Engineer: The target is the lysozyme inhibitor LprI-like N-terminal domain-containing protein from Advenella kashmirensis.

Target sequence: MVFAYPGNESYAATQGDMNQAANTDYKKADARLNKVYREVLNKLEASQKTDLKAAQNAWIQYRDLDCKFQSSGAQGGSIQAMLVAGCLTDKTKARADELNTLLQCQEGDVSCVTAP

Starting minibinder: QEITEERLSKMTDKELVQLADEIITKANIARARELREALLRYLPNNKASSLRRIFIARIAKILFAFLKKLKQ

Analyst: All structures and binding effects here are computed estimates, not measurements.

Engineer: Does I62Y+F66Y, in the binder's fourth helix, weaken binding?

Analyst: Yes, it is predicted to. Both side chains become more polar, but neither sequence docks convincingly, so contacts cannot explain the decline. The parent sequence stays.

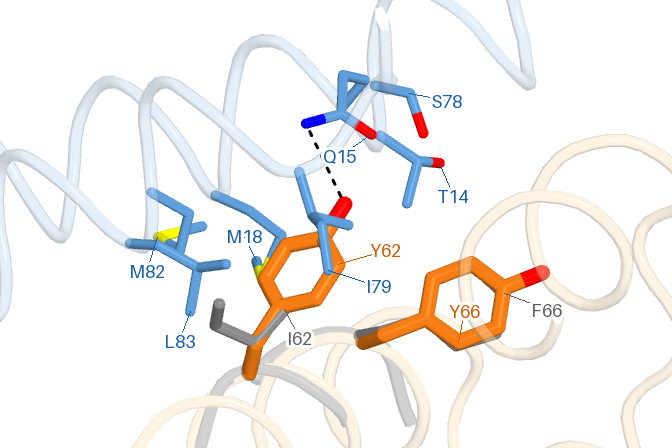
I62Y+F66Y near target M18, I79 and M82, with old side chains gray, new ones orange and target residues blue. Throughout, dashed lines are the polar contacts of just the one model drawn; the text goes by what most predictions agree on, which may be fewer bonds.

Engineer: Does I24V+L51Y+L70Y compromise recognition of the target?

Analyst: No, predicted recognition is about the same. The mutant does find a pose, with V24 against target I79, Y51 against target F69 and Q70, and Y70 hydrogen-bonded to target T14, but it is not kept.

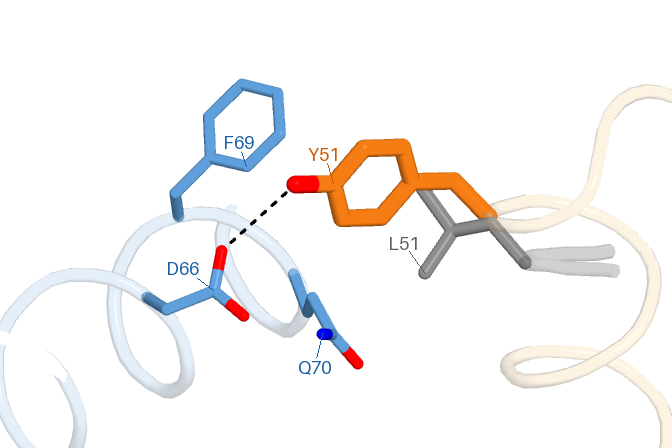
L51Y with target D66, F69 and Q70.

Engineer: Does K61R+L70M make the association less stable?

Analyst: No, the modelled association becomes more stable. Where the parent sequence had no reliable pose, R61 in helix 4 forms a salt bridge with target D90, while M70 only grazes target T14. Arginine's broad charged tip suits a carboxylate, though neither substitution is tested alone. Both carry forward.

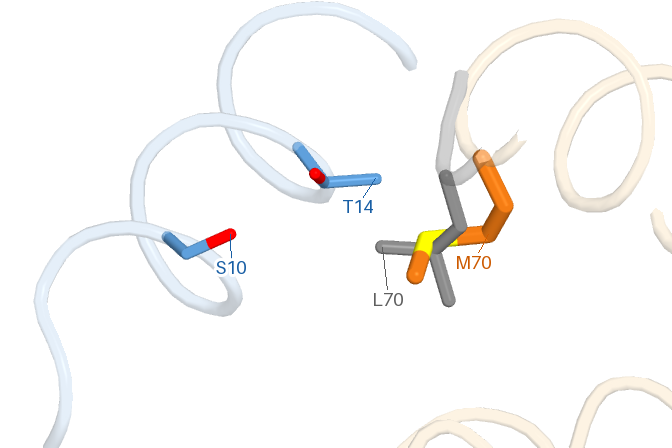
L70M with target S10 and T14.

Engineer: Is T25E+I62V likely to hurt the interaction?

Analyst: No, the predicted interaction holds steady. Binder position 25 still rests on target Y11, and the smaller V62 still reaches target I79, M82 and L83, a hydrophobic patch that apparently accepts either branched side chain. Neither is adopted.

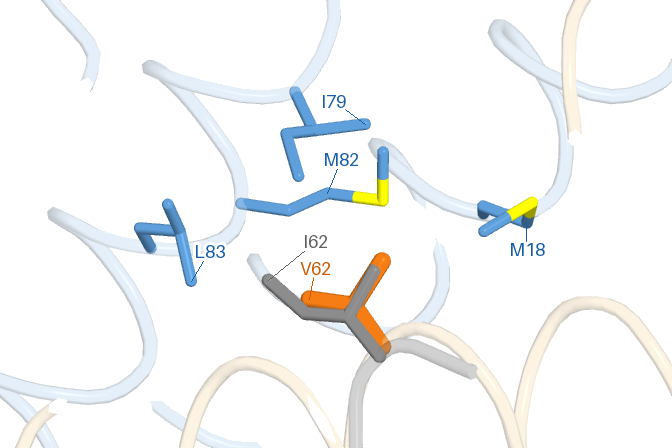
I62V with target M18, I79, M82 and L83.

Engineer: Would A20P+A30V be a stronger or weaker candidate?

Analyst: Much weaker, the predictions suggest. Binder A20 only brushed target I79 and A30 had no lasting contact, yet the mutant loses its defined pose. Proline may disrupt helix 2, although valine in helix 3 could contribute. Both are dropped.

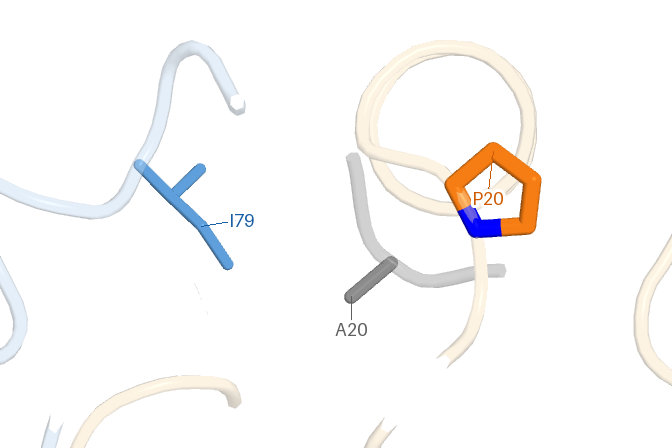
A20P near target I79, with the mutant overlaid on the earlier design's pose.

Engineer: Does A27G+A65Y+K69I weaken binding?

Analyst: No, it greatly strengthens predicted binding, and this becomes the parent sequence. In helix 4, A65 hardly reached target M18, whereas Y65 lies against target A21, A22 and D25 and hydrogen-bonds to D25. I69 gives up lysine's salt bridge to target D17 but packs against both D17 and M18. Loop position 27 has no steady contact either way. Binder I24 also gains target M18, and R61 bonds to the target's G86 backbone. Covering more nonpolar surface plausibly outweighs the lost charge pair, though the credit is shared.

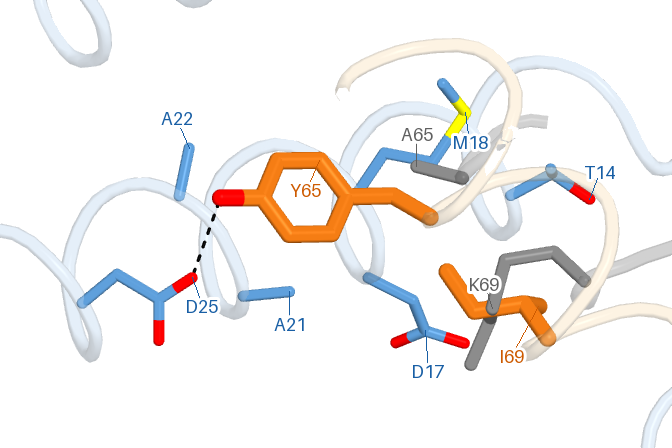
A65Y+K69I with target D17, M18, A21, A22 and D25.

Engineer: Does K14N+R61Y+I69L compromise recognition?

Analyst: Yes, predicted recognition suffers badly, and no dependable pose remains. Binder K14 only skimmed target G73, I69 covered target D17 and M18, and R61 held target G86 and D90. Tyrosine cannot replace that salt bridge, making it the likeliest cause. The parent sequence stays.

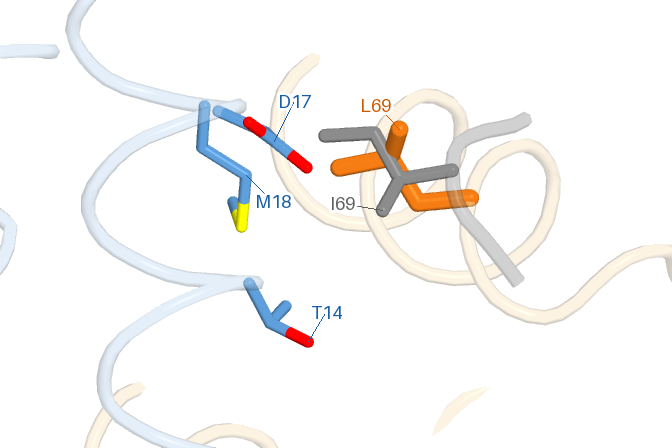
I69L with target T14, D17 and M18.

Engineer: Does D21G+R58E destabilize the association?

Analyst: Yes, sharply in the model, which no longer places the binder with confidence. D21 in helix 2 hydrogen-bonded to target S78. R58 in helix 4 bonded to target Q70, lay against C87 and paired with D90. Glycine removes one side chain, and glutamate would probably repel D90. Neither is kept.

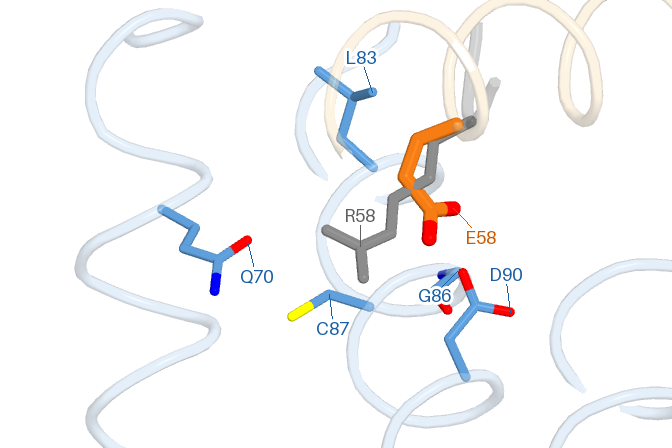
R58E with target Q70, C87 and D90.

Engineer: Is T25E alone likely to hurt the interaction?

Analyst: No, the prediction hardly moves. E25 in helix 2 loses threonine's hydrogen bond to target Y11 but still leans on it, and binder I59 gains target L83. That bond seems dispensable. T25 stays.

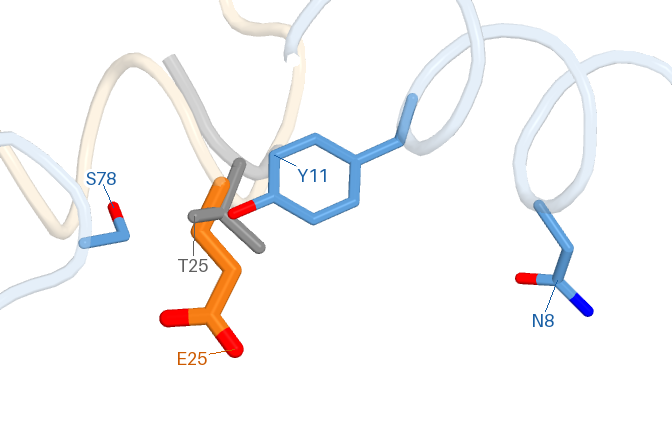
T25E with target N8, Y11 and S78.

Engineer: Would I54G be a stronger or weaker candidate?

Analyst: Stronger, by prediction, so it carries forward. Neither residue at this helix 4 position steadily touches the target, but binder R58 now packs against target G86, and Y65 against target M18. Removing bulk may let the helix settle closer, an indirect effect.

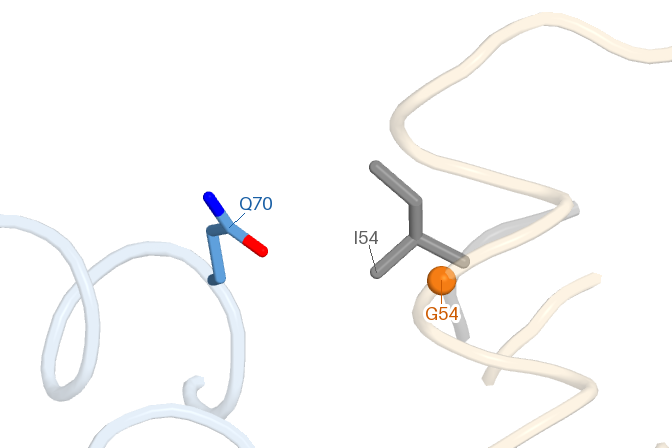
I54G near target Q70.

Engineer: Does Y65K+I69L weaken binding?

Analyst: Yes, predicted binding falls steeply. Binder L69 keeps target D17 and M18 and adds T14, but K65 only brushes target M18, A21 and D25, which tyrosine covered. Binder I62 also loses target I79. The missing ring looks the likelier cause, and both substitutions are dropped.

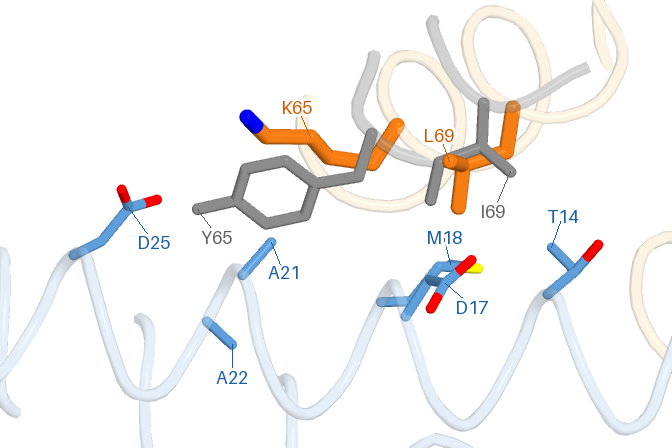
Y65K+I69L with target D17, M18, A21, A22 and D25.

Engineer: Does K14R compromise recognition?

Analyst: No, computed recognition is essentially unaffected. Lysine in helix 2 grazes target G73, and arginine grazes G73 and Q75, so the position seems peripheral. K14 stays.

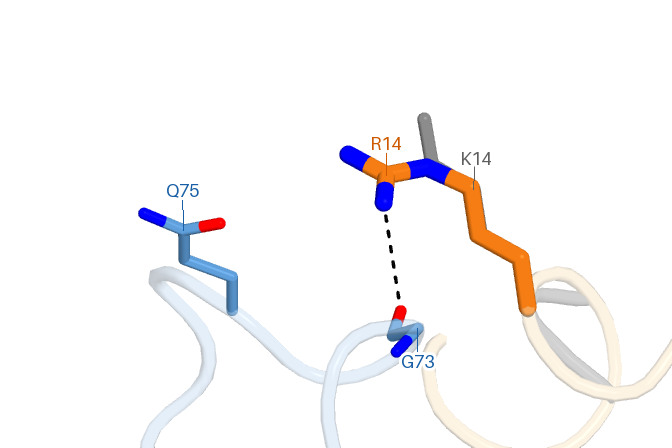
K14R with target G73 and Q75.

Engineer: Does I62F+Y65K make the association less stable?

Analyst: Yes, far less stable in the model. Binder K65 forms a salt bridge with target D25 but loses tyrosine's packing. F62 keeps target I79 and M82 while trading L83 for M18, and binder I24 loses M18. Both Y65K mutants fare poorly, suggesting that charge cannot replace the ring, though neither isolates it. The parent sequence stays.

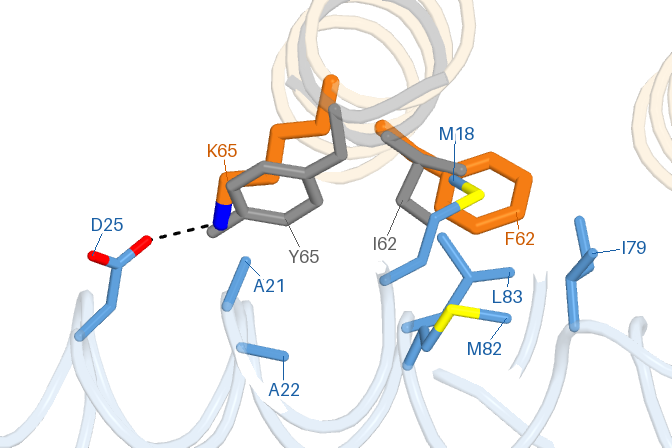
I62F+Y65K with target M18, D25, I79, M82 and L83.

Engineer: Is D21E+F55M likely to hurt the interaction?

Analyst: No, it is predicted to help, and both carry forward. Binder D21 bonded to target S78; the longer E21 packs against target G77 and I79 and hydrogen-bonds to the backbone of S78 and I79. M55 in helix 4 keeps phenylalanine's contact with target L83, while binder I24 and M70 gain target Y5. Glutamate's reach may suit those backbone amides, though methionine could also contribute.

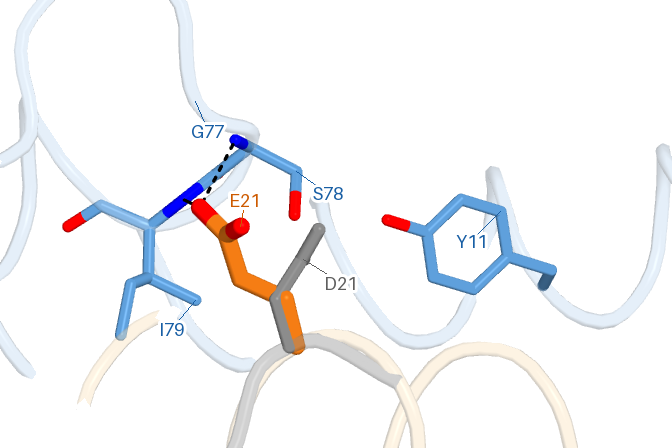
D21E with target G77, S78 and I79.

Engineer: Would G27Y be a stronger or weaker candidate?

Analyst: Neither; it is predicted to be about equivalent. Glycine in the binder's loop only skimmed target F3, A4 and Y5. Tyrosine packs against target Y11 and T14, hydrogen-bonding to T14 and the backbone of S10 and Y11. However, binder I24 and M70 lose target Y5, perhaps cancelling the gain. G27 stays.

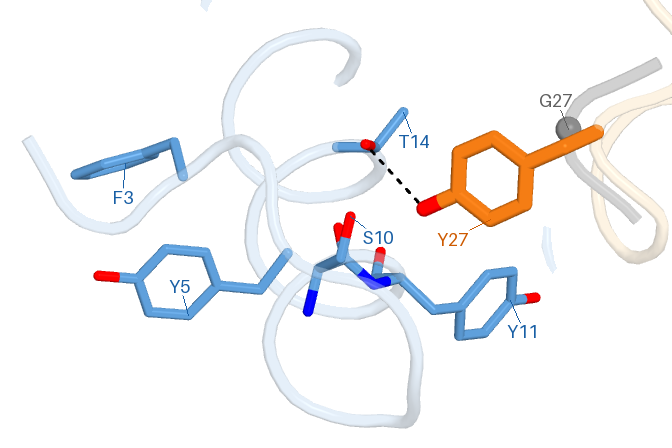
G27Y with target Y5, S10, Y11 and T14.

Engineer: Does R58T+I59T weaken binding?

Analyst: Yes, predicted binding is much weaker. Binder T58 touches target L83 and G86 but loses arginine's links to Q70, C87 and D90. Position 59 just grazes target L83 either way, so the loss probably comes from shortening and neutralizing position 58. Neither is kept.

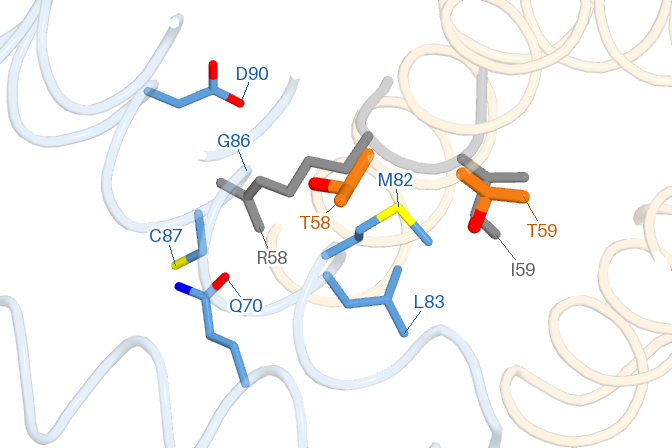
R58T+I59T with target Q70, L83, G86, C87 and D90.

Engineer: Does R61M+F66E+M70F compromise recognition?

Analyst: Yes, severely in the prediction, leaving no trustworthy pose. Binder R61 held target G86 and D90, F66 covered target T14 and M18, and M70 rested on target Y5. Losing a salt bridge and putting charge against methionine could each be costly. All three are dropped.

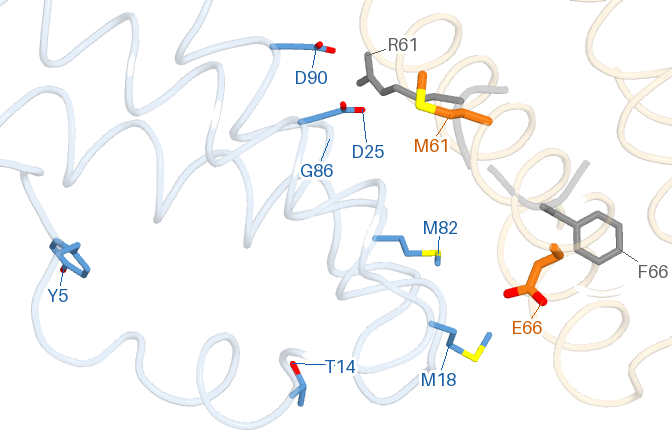
R61M+F66E with target T14, M18, G86 and D90.

Engineer: Which design is best overall?

Analyst: The one carrying D21E+A27G+I54G+F55M+K61R+A65Y+K69I+L70M, which has a confidently modelled interface and is predicted to bind far better than the start.

Final sequence: QEITEERLSKMTDKELVQLAEEIITKGNIARARELREALLRYLPNNKASSLRRGMIARIARILFYFLKIMKQ

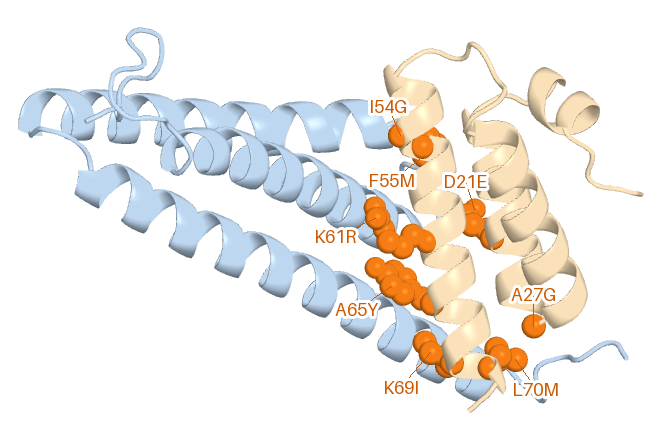
The whole final complex, with the target pale blue, the binder pale orange and side chains that differ from the start as orange spheres.

Engineer: What does this target want from a binder?

Analyst: The predictions favor a mostly hydrophobic helical face with polar anchors. Binder V17, M55 and a branched residue at 62 cover the patch around target I79 and L83, while I24, F66 and I69 gather around target M18. Arginines at binder positions 58 and 61 pair with target D90, tyrosine at 65 spans target M18, A21, A22 and D25, and glutamate at 21 meets the target's S78 and I79 backbone. Glycine is preferred over isoleucine at binder position 54, while 14, 25 and 27 tolerate the alternatives tried.

The predictions argue against replacing either arginine, putting lysine at 65 or glutamate at 66, or introducing proline into helix 2, although each comes from mutants with several substitutions.